Interviewer: What is the target?

Designer: A Microbacteriaceae protein containing an antitoxin Xre/MbcA/ParS-like toxin-binding domain.

Interviewer: Its sequence is MGGRRDGDAGDEPARRDDKLWEELVGPFYDITSICRSLDVSPEVARRMVERGELLGLPLRGGEFIFPSRQFGVRVELPPGLPEVLTAMRASLDPWGSALWLFQPSPIEFDGLTAVEMMRAGRLESVLAIAQELGRFWDS

The starting minibinder, 74 residues long, is QEEEEEAEEEAAAAVAIFKKNLKNKDFDEEEELKAMKKMKKLYAKKYKKNGGSSKDLAMIKFLKLKIKKLEKKL

The two are predicted to dock like this:
Amino acid sequence: MGGRRDGDAGDEPARRDDKLWEELVGPFYDITSICRSLDVSPEVARRMVERGELLGLPLRGGEFIFPSRQFGVRVELPPGLPEVLTAMRASLDPWGSALWLFQPSPIEFDGLTAVEMMRAGRLESVLAIAQELGRFWDS
Amino acid sequence: QEEEEEAEEEAAAAVAIFKKNLKNKDFDEEEELKAMKKMKKLYAKKYKKNGGSSKDLAMIKFLKLKIKKLEKKL
């Protein structure tokens, strides 16, 4: 699923920004694709987003798109996603959470992403930092 | 008009440096810090111009975090 959303021909700053977001947090599934991949109904997918079991990124119309980077090889969600997203929710909206989850961190994670750390069995380290971020931005 | 075009070129250059250094474990920390600060300033202008876009705010918050952690290391 490509990340090209409502771009106007000739609007290069907006296209540059869309490309940046695609590079940092994309590519994305739409609701139909994610439901097919997870074998769930749209209602179940929305409930998973509410519970932090699935990361959904809200669009202006109230629809969600879903970063594929949250999934493993067999569309597996990372261990501990509800705990990590819940810890961050007070401070970061879903787009901010995606940035944090998917960027390599040379300082915090020796060059791995938070998602890679969670899959490598290092959830406690990720959760501690996510909770610290919640306290930092909770002002 | 010429100032706006220069600002966009500077933004593109800062974004390119930021992206390059994200993937490089041995990145130039002072170069990256400078790039992130410039990006944050540009996204702050975008945020005001766009009436408070949540994506622009998310980028600003992310950059503030990364800047703070890098400054503490340096």
């Amino acid at each position: 699923m490509g990340g090209r959303r409502d771009g106007d021909a000739g609007d290069e700053p907006a296209r540059r920004d869309d490309k940046l977001w695609e590079e940092l947090v994309g590519p994305f599934y739409d609701i139909t694709s994610i439901c097919r991949s997870l074998d769930v109904s749209p209602e179940v997918a929305r409930r998973m987003v509410e519970r932090g079991e699935l990361l959904g990124l809200p669009l202006r119309g109230g629809e969600f798109i879903f970063p594929s980077r949250q999934f493993g090889v067999r569309v597996e969600l990372p261990p501990g996603l509800p705990e990590v997203l819940t810890a961050m929710r007070a401070s970061l909206d879903p787009w901010g959470s995606a940035l944090w989850l998917f960027q390599p961190s040379p300082i915090e994670f020796d060059g791995l992403t938070a998602v890679e750390m969670m899959r490598a069995g290092r959830l406690e380290s990720v959760l501690a930092i996510a909770q610290e971020l919640g306290r930092f931005w909770d002002s | 008009q010429e100032e706006e075009e220069e600002a966009e070129e500077e933004a593109a250059a800062a974004v390119a440096i930021f992206k390059k250094n994200l993937k490089n474990k041995d990145f130039d920390e002072e170069e990256e810090l400078k790039a992130m600060k410039k990006m944050k300033k540009l996204y702050a202008k975008k945020y005001k111009k766009n009436g408070g876009s949540s994506k622009d705010l998310a980028m600003i918050k992310f950059l503030k975090l990364k800047i703070k952690k890098l400054e503490k290391k340096l």

Where do they meet?

Designer: On a largely helical target surface, where Trp21, Trp95, Leu99, Trp100 and Trp137 offer hydrophobic contact, flanked by acidic residues and a loop around Pro106. All structures and outcomes here come from prediction and may not reflect real binding. Each step makes swaps in the incumbent, the best binder so far.

Interviewer: Are serine 53 to aspartate and leucine 65 to isoleucine expected to enhance or reduce affinity?

Designer: They are expected to enhance it, and both carry forward. In the binder's third helix, Ile65 keeps the target's Leu133 and trades Trp137 for Leu92, so its branched shape may suit this hydrophobic patch. Loop position 53 has no steady contact before or after, but neither swap is tested alone.

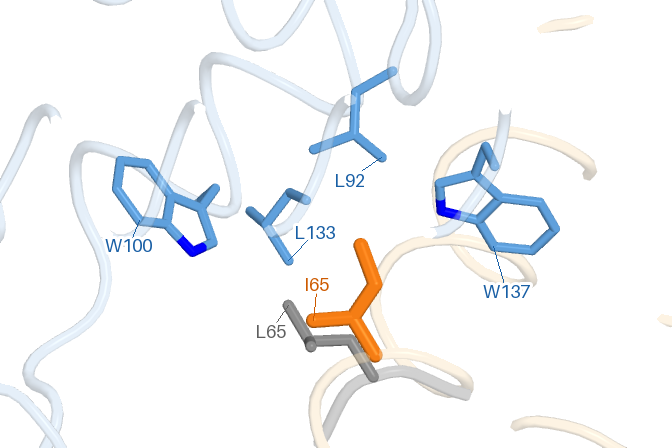
Leucine 65 to isoleucine near target Leu92, Trp100, Leu133 and Trp137, with the old side chain gray, the new one orange and target residues blue. Throughout, dashed lines are the polar contacts of just the one model drawn; only those that persist from model to model count as bonds in the text.

Interviewer: Hypothetically, would lysine 25 to glutamine with leucine 70 to methionine make binding worse or better?

Designer: Worse, by prediction. The binder's loop residue Lys25 forms a salt bridge with target Asp110, which neutral glutamine loses. Met70 touches target Ile107 just as leucine does, so the missing charge pair is the likelier cause.

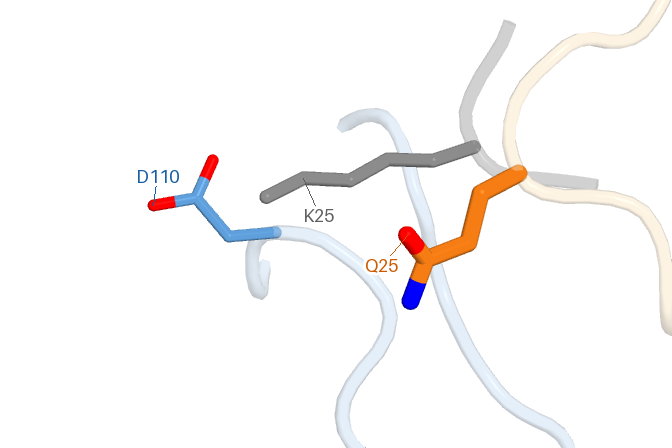
Lysine 25 to glutamine beside target Asp110.

Interviewer: Is binding diminished with glutamate 8 to leucine and methionine 59 to phenylalanine?

Designer: Yes, predicted binding falls sharply, and no reliable complex emerges. The binder's Glu8, in the first helix, only grazes target Arg16, whereas Met59, in the third, rests against target Trp21 and Leu99. A rigid ring may fit poorly where a flexible chain lies.

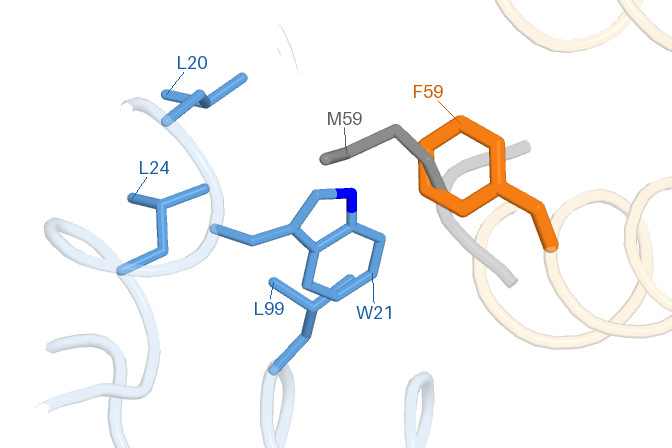
Methionine 59 to phenylalanine, overlaid on the earlier pose, near target Leu20, Trp21, Leu24 and Leu99.

Interviewer: Would asparagine 21 to isoleucine with methionine 59 to tryptophan be a step backward?

Designer: Yes, modelled binding worsens greatly. Binder position 21 has no lasting contact either way. Trp59 keeps target Trp21 and Leu99 and adds Leu24, but the binder's Leu22 loses target Gln103. The bulky ring may gain one contact by disturbing the wider fit.

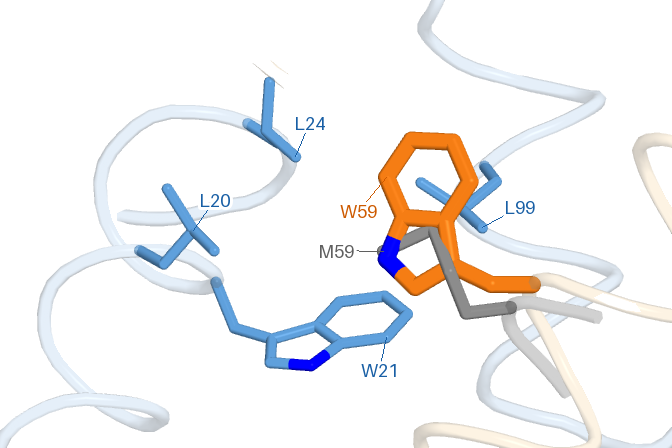
Methionine 59 to tryptophan among target Leu20, Trp21, Leu24 and Leu99.

Interviewer: Say what lysine 55 to isoleucine and phenylalanine 62 to serine do to the interaction.

Designer: They loosen it drastically in the prediction, leaving the binder's placement uncertain. Both sit in the third helix. Lys55 pairs with target Asp18 and lies along Trp21 and Trp95, while Phe62 covers target Leu99, Trp100 and Gln103. Losing either the charge or the ring could be costly.

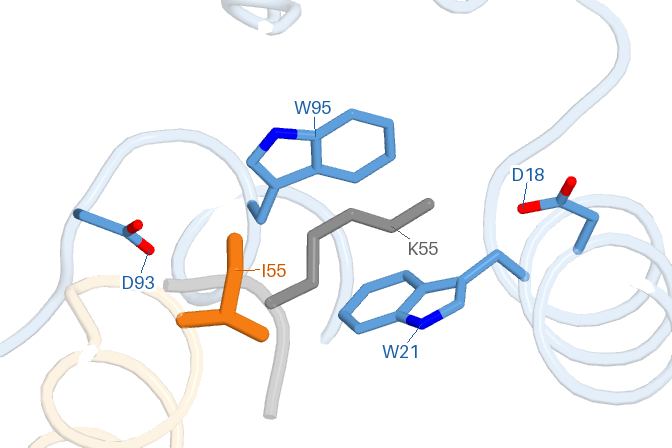
Lysine 55 to isoleucine, overlaid on the earlier pose, near target Asp18, Trp21, Asp93 and Trp95.

Interviewer: Should phenylalanine 62 to glutamine with lysine 73 to isoleucine raise or lower affinity?

Designer: They are expected to lower it greatly, with no trustworthy pose. Polar glutamine is probably a poor substitute for a ring against target Leu99 and Trp100. The binder's Lys73, near its end, touches target Ile107, and that swap may also contribute.

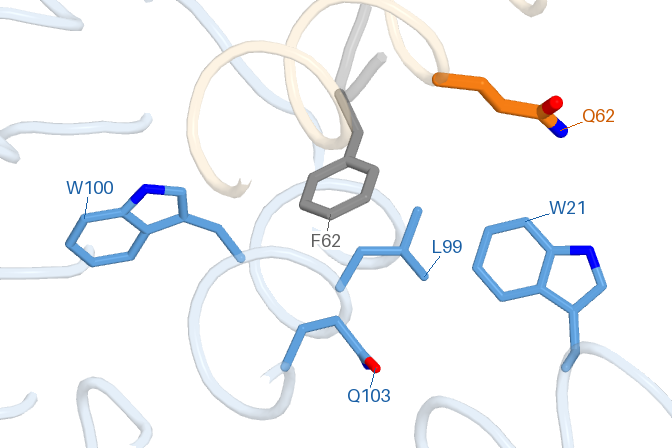
Phenylalanine 62 to glutamine, overlaid on the earlier pose, near target Trp21, Leu99, Trp100 and Gln103.

Interviewer: Would methionine 59 to lysine and lysine 64 to valine make this a worse binder or a better one?

Designer: Far worse, as computed, and the docking becomes unreliable. Lysine at 59 would bring a charge to the target's hydrophobic Trp21 and Leu99. Valine may also be too short to reach target Trp137 as the binder's Lys64 does.

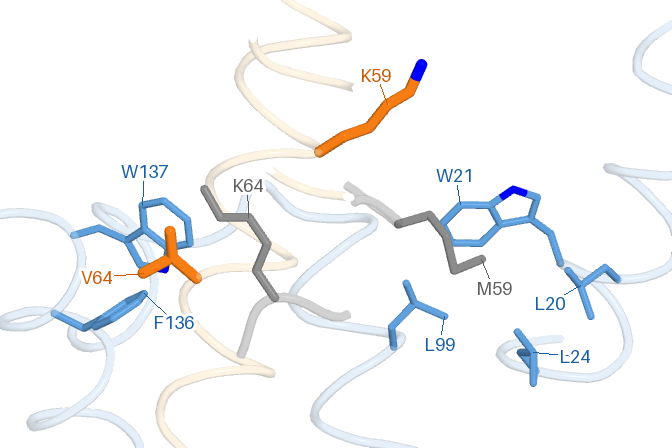
Methionine 59 to lysine and lysine 64 to valine, overlaid on the earlier pose, near target Trp21, Leu99 and Trp137.

Interviewer: Do leucine 22 to isoleucine and lysine 25 to arginine diminish binding?

Designer: Yes, severely in the prediction, which finds no convincing arrangement. In the incumbent, Leu22 meets target Gln103 and Lys25 pairs with target Asp110. Both swaps are conservative, and arginine keeps the charge, so the contacts don't explain a loss this large.

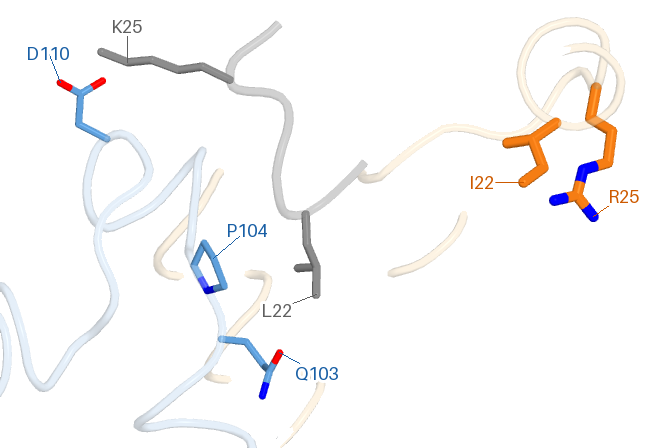
Leucine 22 to isoleucine and lysine 25 to arginine, overlaid on the earlier pose, near target Gln103, Pro104 and Asp110.

Interviewer: Would phenylalanine 18 to tyrosine with phenylalanine 27 to tyrosine set the binder back?

Designer: No, it's a predicted advance, and this becomes the incumbent. Loop residue Tyr27 still lies against target Pro106, while first-helix position 18 shifts from brushing target Leu24 to brushing Gln103. The binder's Val15 gains target Leu24, and its Leu22 moves from target Gln103 to Pro106. The first helix may settle better, though neither tyrosine can take sole credit.

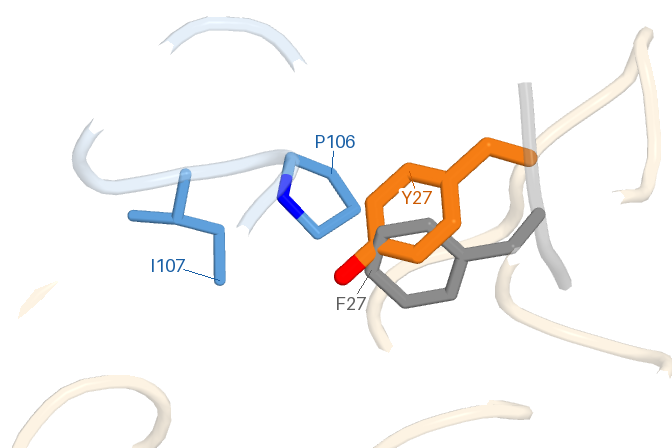
Phenylalanine 27 to tyrosine beside target Pro106 and Ile107.

Interviewer: What do alanine 58 to serine and methionine 59 to phenylalanine do to the interaction?

Designer: They loosen the modelled interaction considerably. Ser58 stays on target Trp95 and adds a hydrogen bond to Asp93, and Phe59 retains methionine's partners, but the binder's Val15 loses target Leu24. Again, a ring at 59 may disturb the fit.

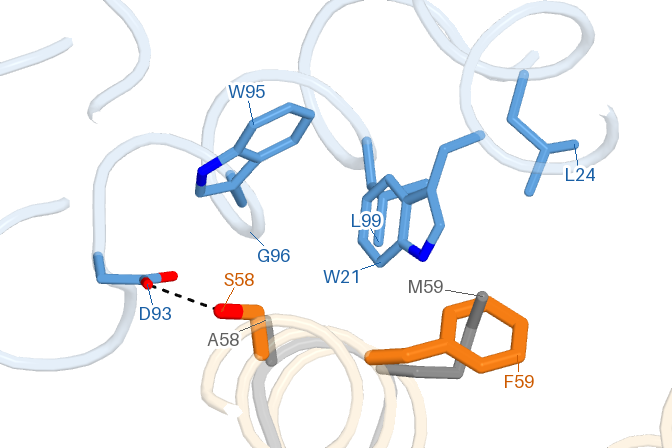
Alanine 58 to serine and methionine 59 to phenylalanine near target Trp21, Asp93, Trp95 and Leu99.

Interviewer: Is methionine 59 to phenylalanine with lysine 61 to aspartate expected to enhance or reduce affinity?

Designer: It's expected to reduce it steeply, without a dependable pose. The binder's Lys61 leans on target Trp137, which short, charged aspartate would probably cover poorly. Phe59 has now fared badly with different partner swaps, which casts suspicion on it without isolating it.

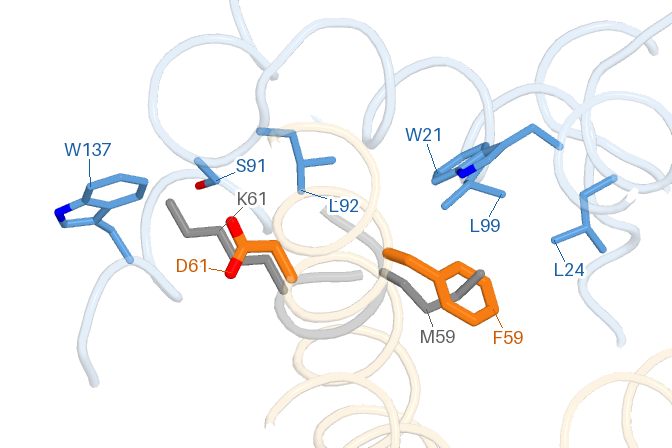
Methionine 59 to phenylalanine and lysine 61 to aspartate, overlaid on the earlier pose, near target Trp21, Leu99 and Trp137.

Interviewer: Hypothetically, is binding worse or better with valine 15 to glutamate and alanine 58 to isoleucine?

Designer: Much worse, by prediction. Glu15 gains a salt bridge with target Arg16 but gives up Leu24. Ile58 reaches beyond target Trp95 to Trp21, Asp93 and Trp137, while the binder's Leu22 loses target Pro106. Extra bulk at 58 may shift the binder off its seat.

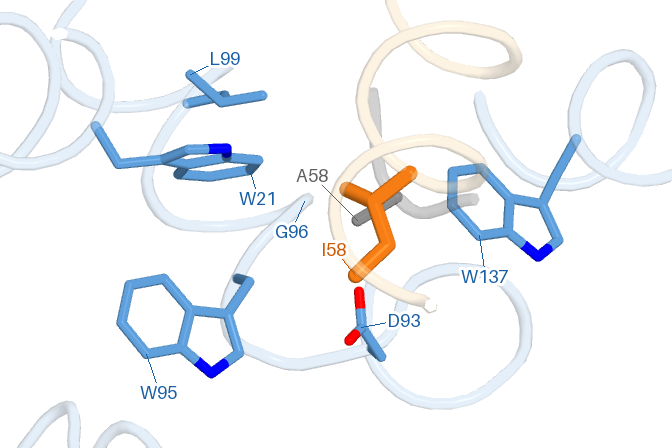
Alanine 58 to isoleucine among target Trp21, Asp93, Trp95 and Trp137.

Interviewer: Is binding diminished by glutamate 32 to lysine with lysine 68 to glutamine?

Designer: Yes, greatly in the prediction, and the pose is in doubt. The binder's Glu32, in the second helix, hardly reaches target Pro106, and its Lys68 rests on target Phe136. Glutamine might cover that ring less well, but these contacts leave the size of the drop unexplained.

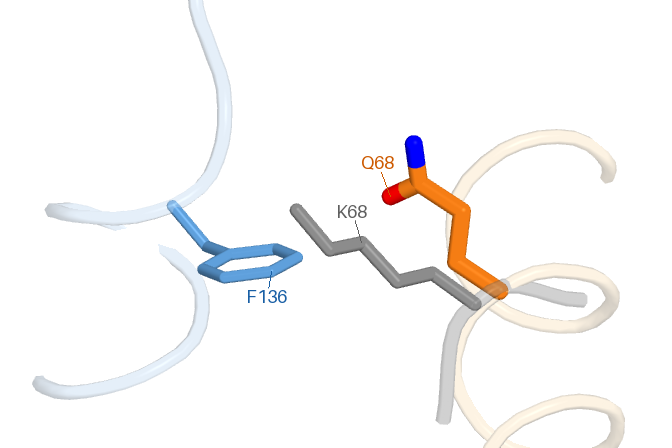
Lysine 68 to glutamine, overlaid on the earlier pose, beside target Phe136.

Interviewer: Would lysine 19 to leucine and phenylalanine 62 to tryptophan be a move backward?

Designer: No, a predicted move forward, and both join the incumbent. Leu19 gives up a salt bridge with target Glu23 but packs against that residue and Leu24. Trp62 keeps target Leu99, Trp100 and Gln103, perhaps covering them more fully. The binder's Tyr18 gains a hydrogen bond to target Gln103, and its Lys55 pairs with target Asp17. Either swap could be responsible.

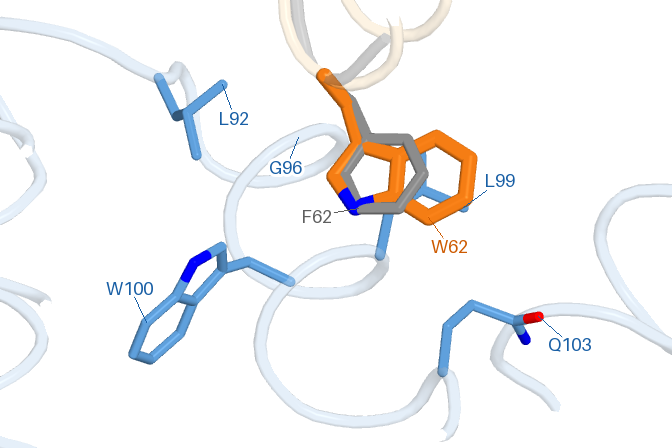
Phenylalanine 62 to tryptophan near target Leu99, Trp100 and Gln103.

Interviewer: Say what valine 15 to methionine and lysine 46 to proline do to the interaction.

Designer: They loosen it markedly, as modelled. Met15 keeps target Leu20 and Leu24. Pro46 loses the salt bridge to target Asp17 and may distort the binder's second helix. The binder's Tyr18 also parts from target Gln103.

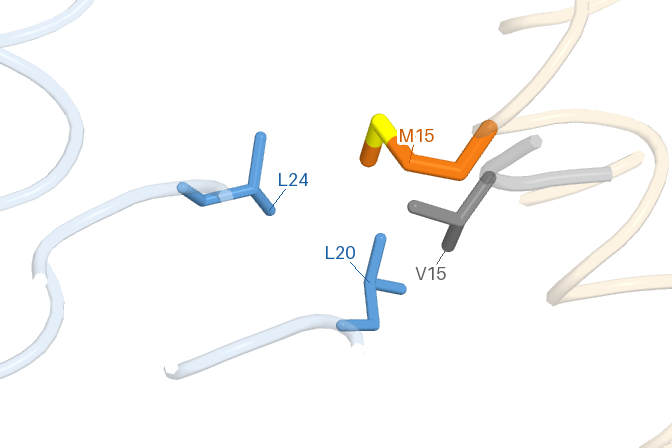
Valine 15 to methionine beside target Leu20 and Leu24.

Interviewer: Are leucine 19 to tyrosine and tryptophan 62 to valine expected to enhance or reduce affinity?

Designer: They are expected to reduce it heavily. Val62 holds target Leu99 and picks up Leu92 and Gly96, but loses Trp100 and Gln103. Tyr19 leaves target Glu23 for Leu99 and Gln103, and the binder's Tyr18 loses its hydrogen bond. The interface seems to rearrange around the space the large ring leaves.

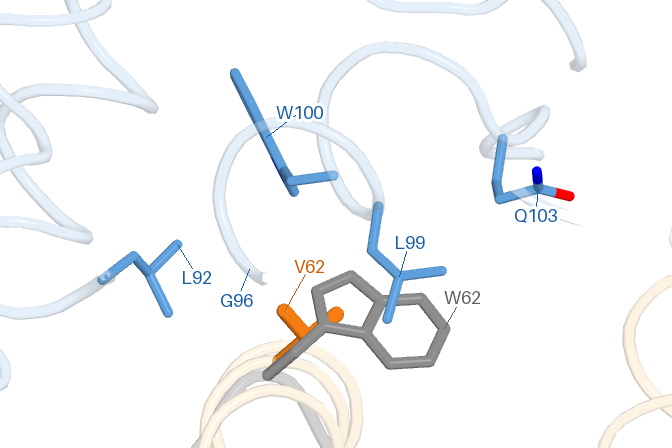
Tryptophan 62 to valine among target Leu92, Gly96, Leu99, Trp100 and Gln103.

Interviewer: Which design comes out best overall?

Designer: The one carrying Tyr18, Leu19, Tyr27, Asp53, Trp62 and Ile65. It has a confidently modelled interface and is predicted to bind far better than the start.

Its sequence is QEEEEEAEEEAAAAVAIYLKNLKNKDYDEEEELKAMKKMKKLYAKKYKKNGGDSKDLAMIKWLKIKIKKLEKKL

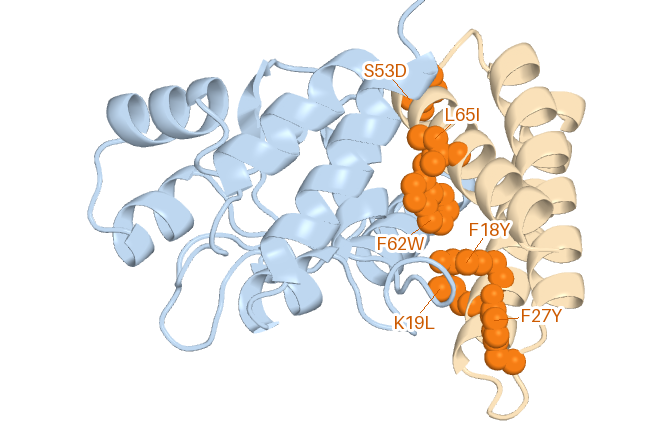
The final complex, with the target pale blue, the binder pale orange and side chains that differ from the start as orange spheres.

Interviewer: What does this target want from a binder?

Designer: The predictions favor a hydrophobic third-helix face: small Ala58 on target Trp95, flexible Met59 on target Trp21 and Leu99, a large aromatic at 62 over target Leu99 and Trp100, and Ile65 against target Leu92 and Leu133. The binder's Val15 and Leu19 cover target Leu24, its Tyr18 hydrogen-bonds to target Gln103, and its Tyr27 meets target Pro106.

Around that core they favor lysines, at 46 and 55 for target Asp17 and at 64 and 68 along target Trp137 and Phe136. Lys25 also seems worth keeping, although its salt bridge is absent from the final model.

They disfavor rings or charge at 59, small or polar residues at 62, bulk at 58 and proline at 46. Because the swaps come in pairs, each preference is an inference, and added contacts alone don't ensure better predicted binding.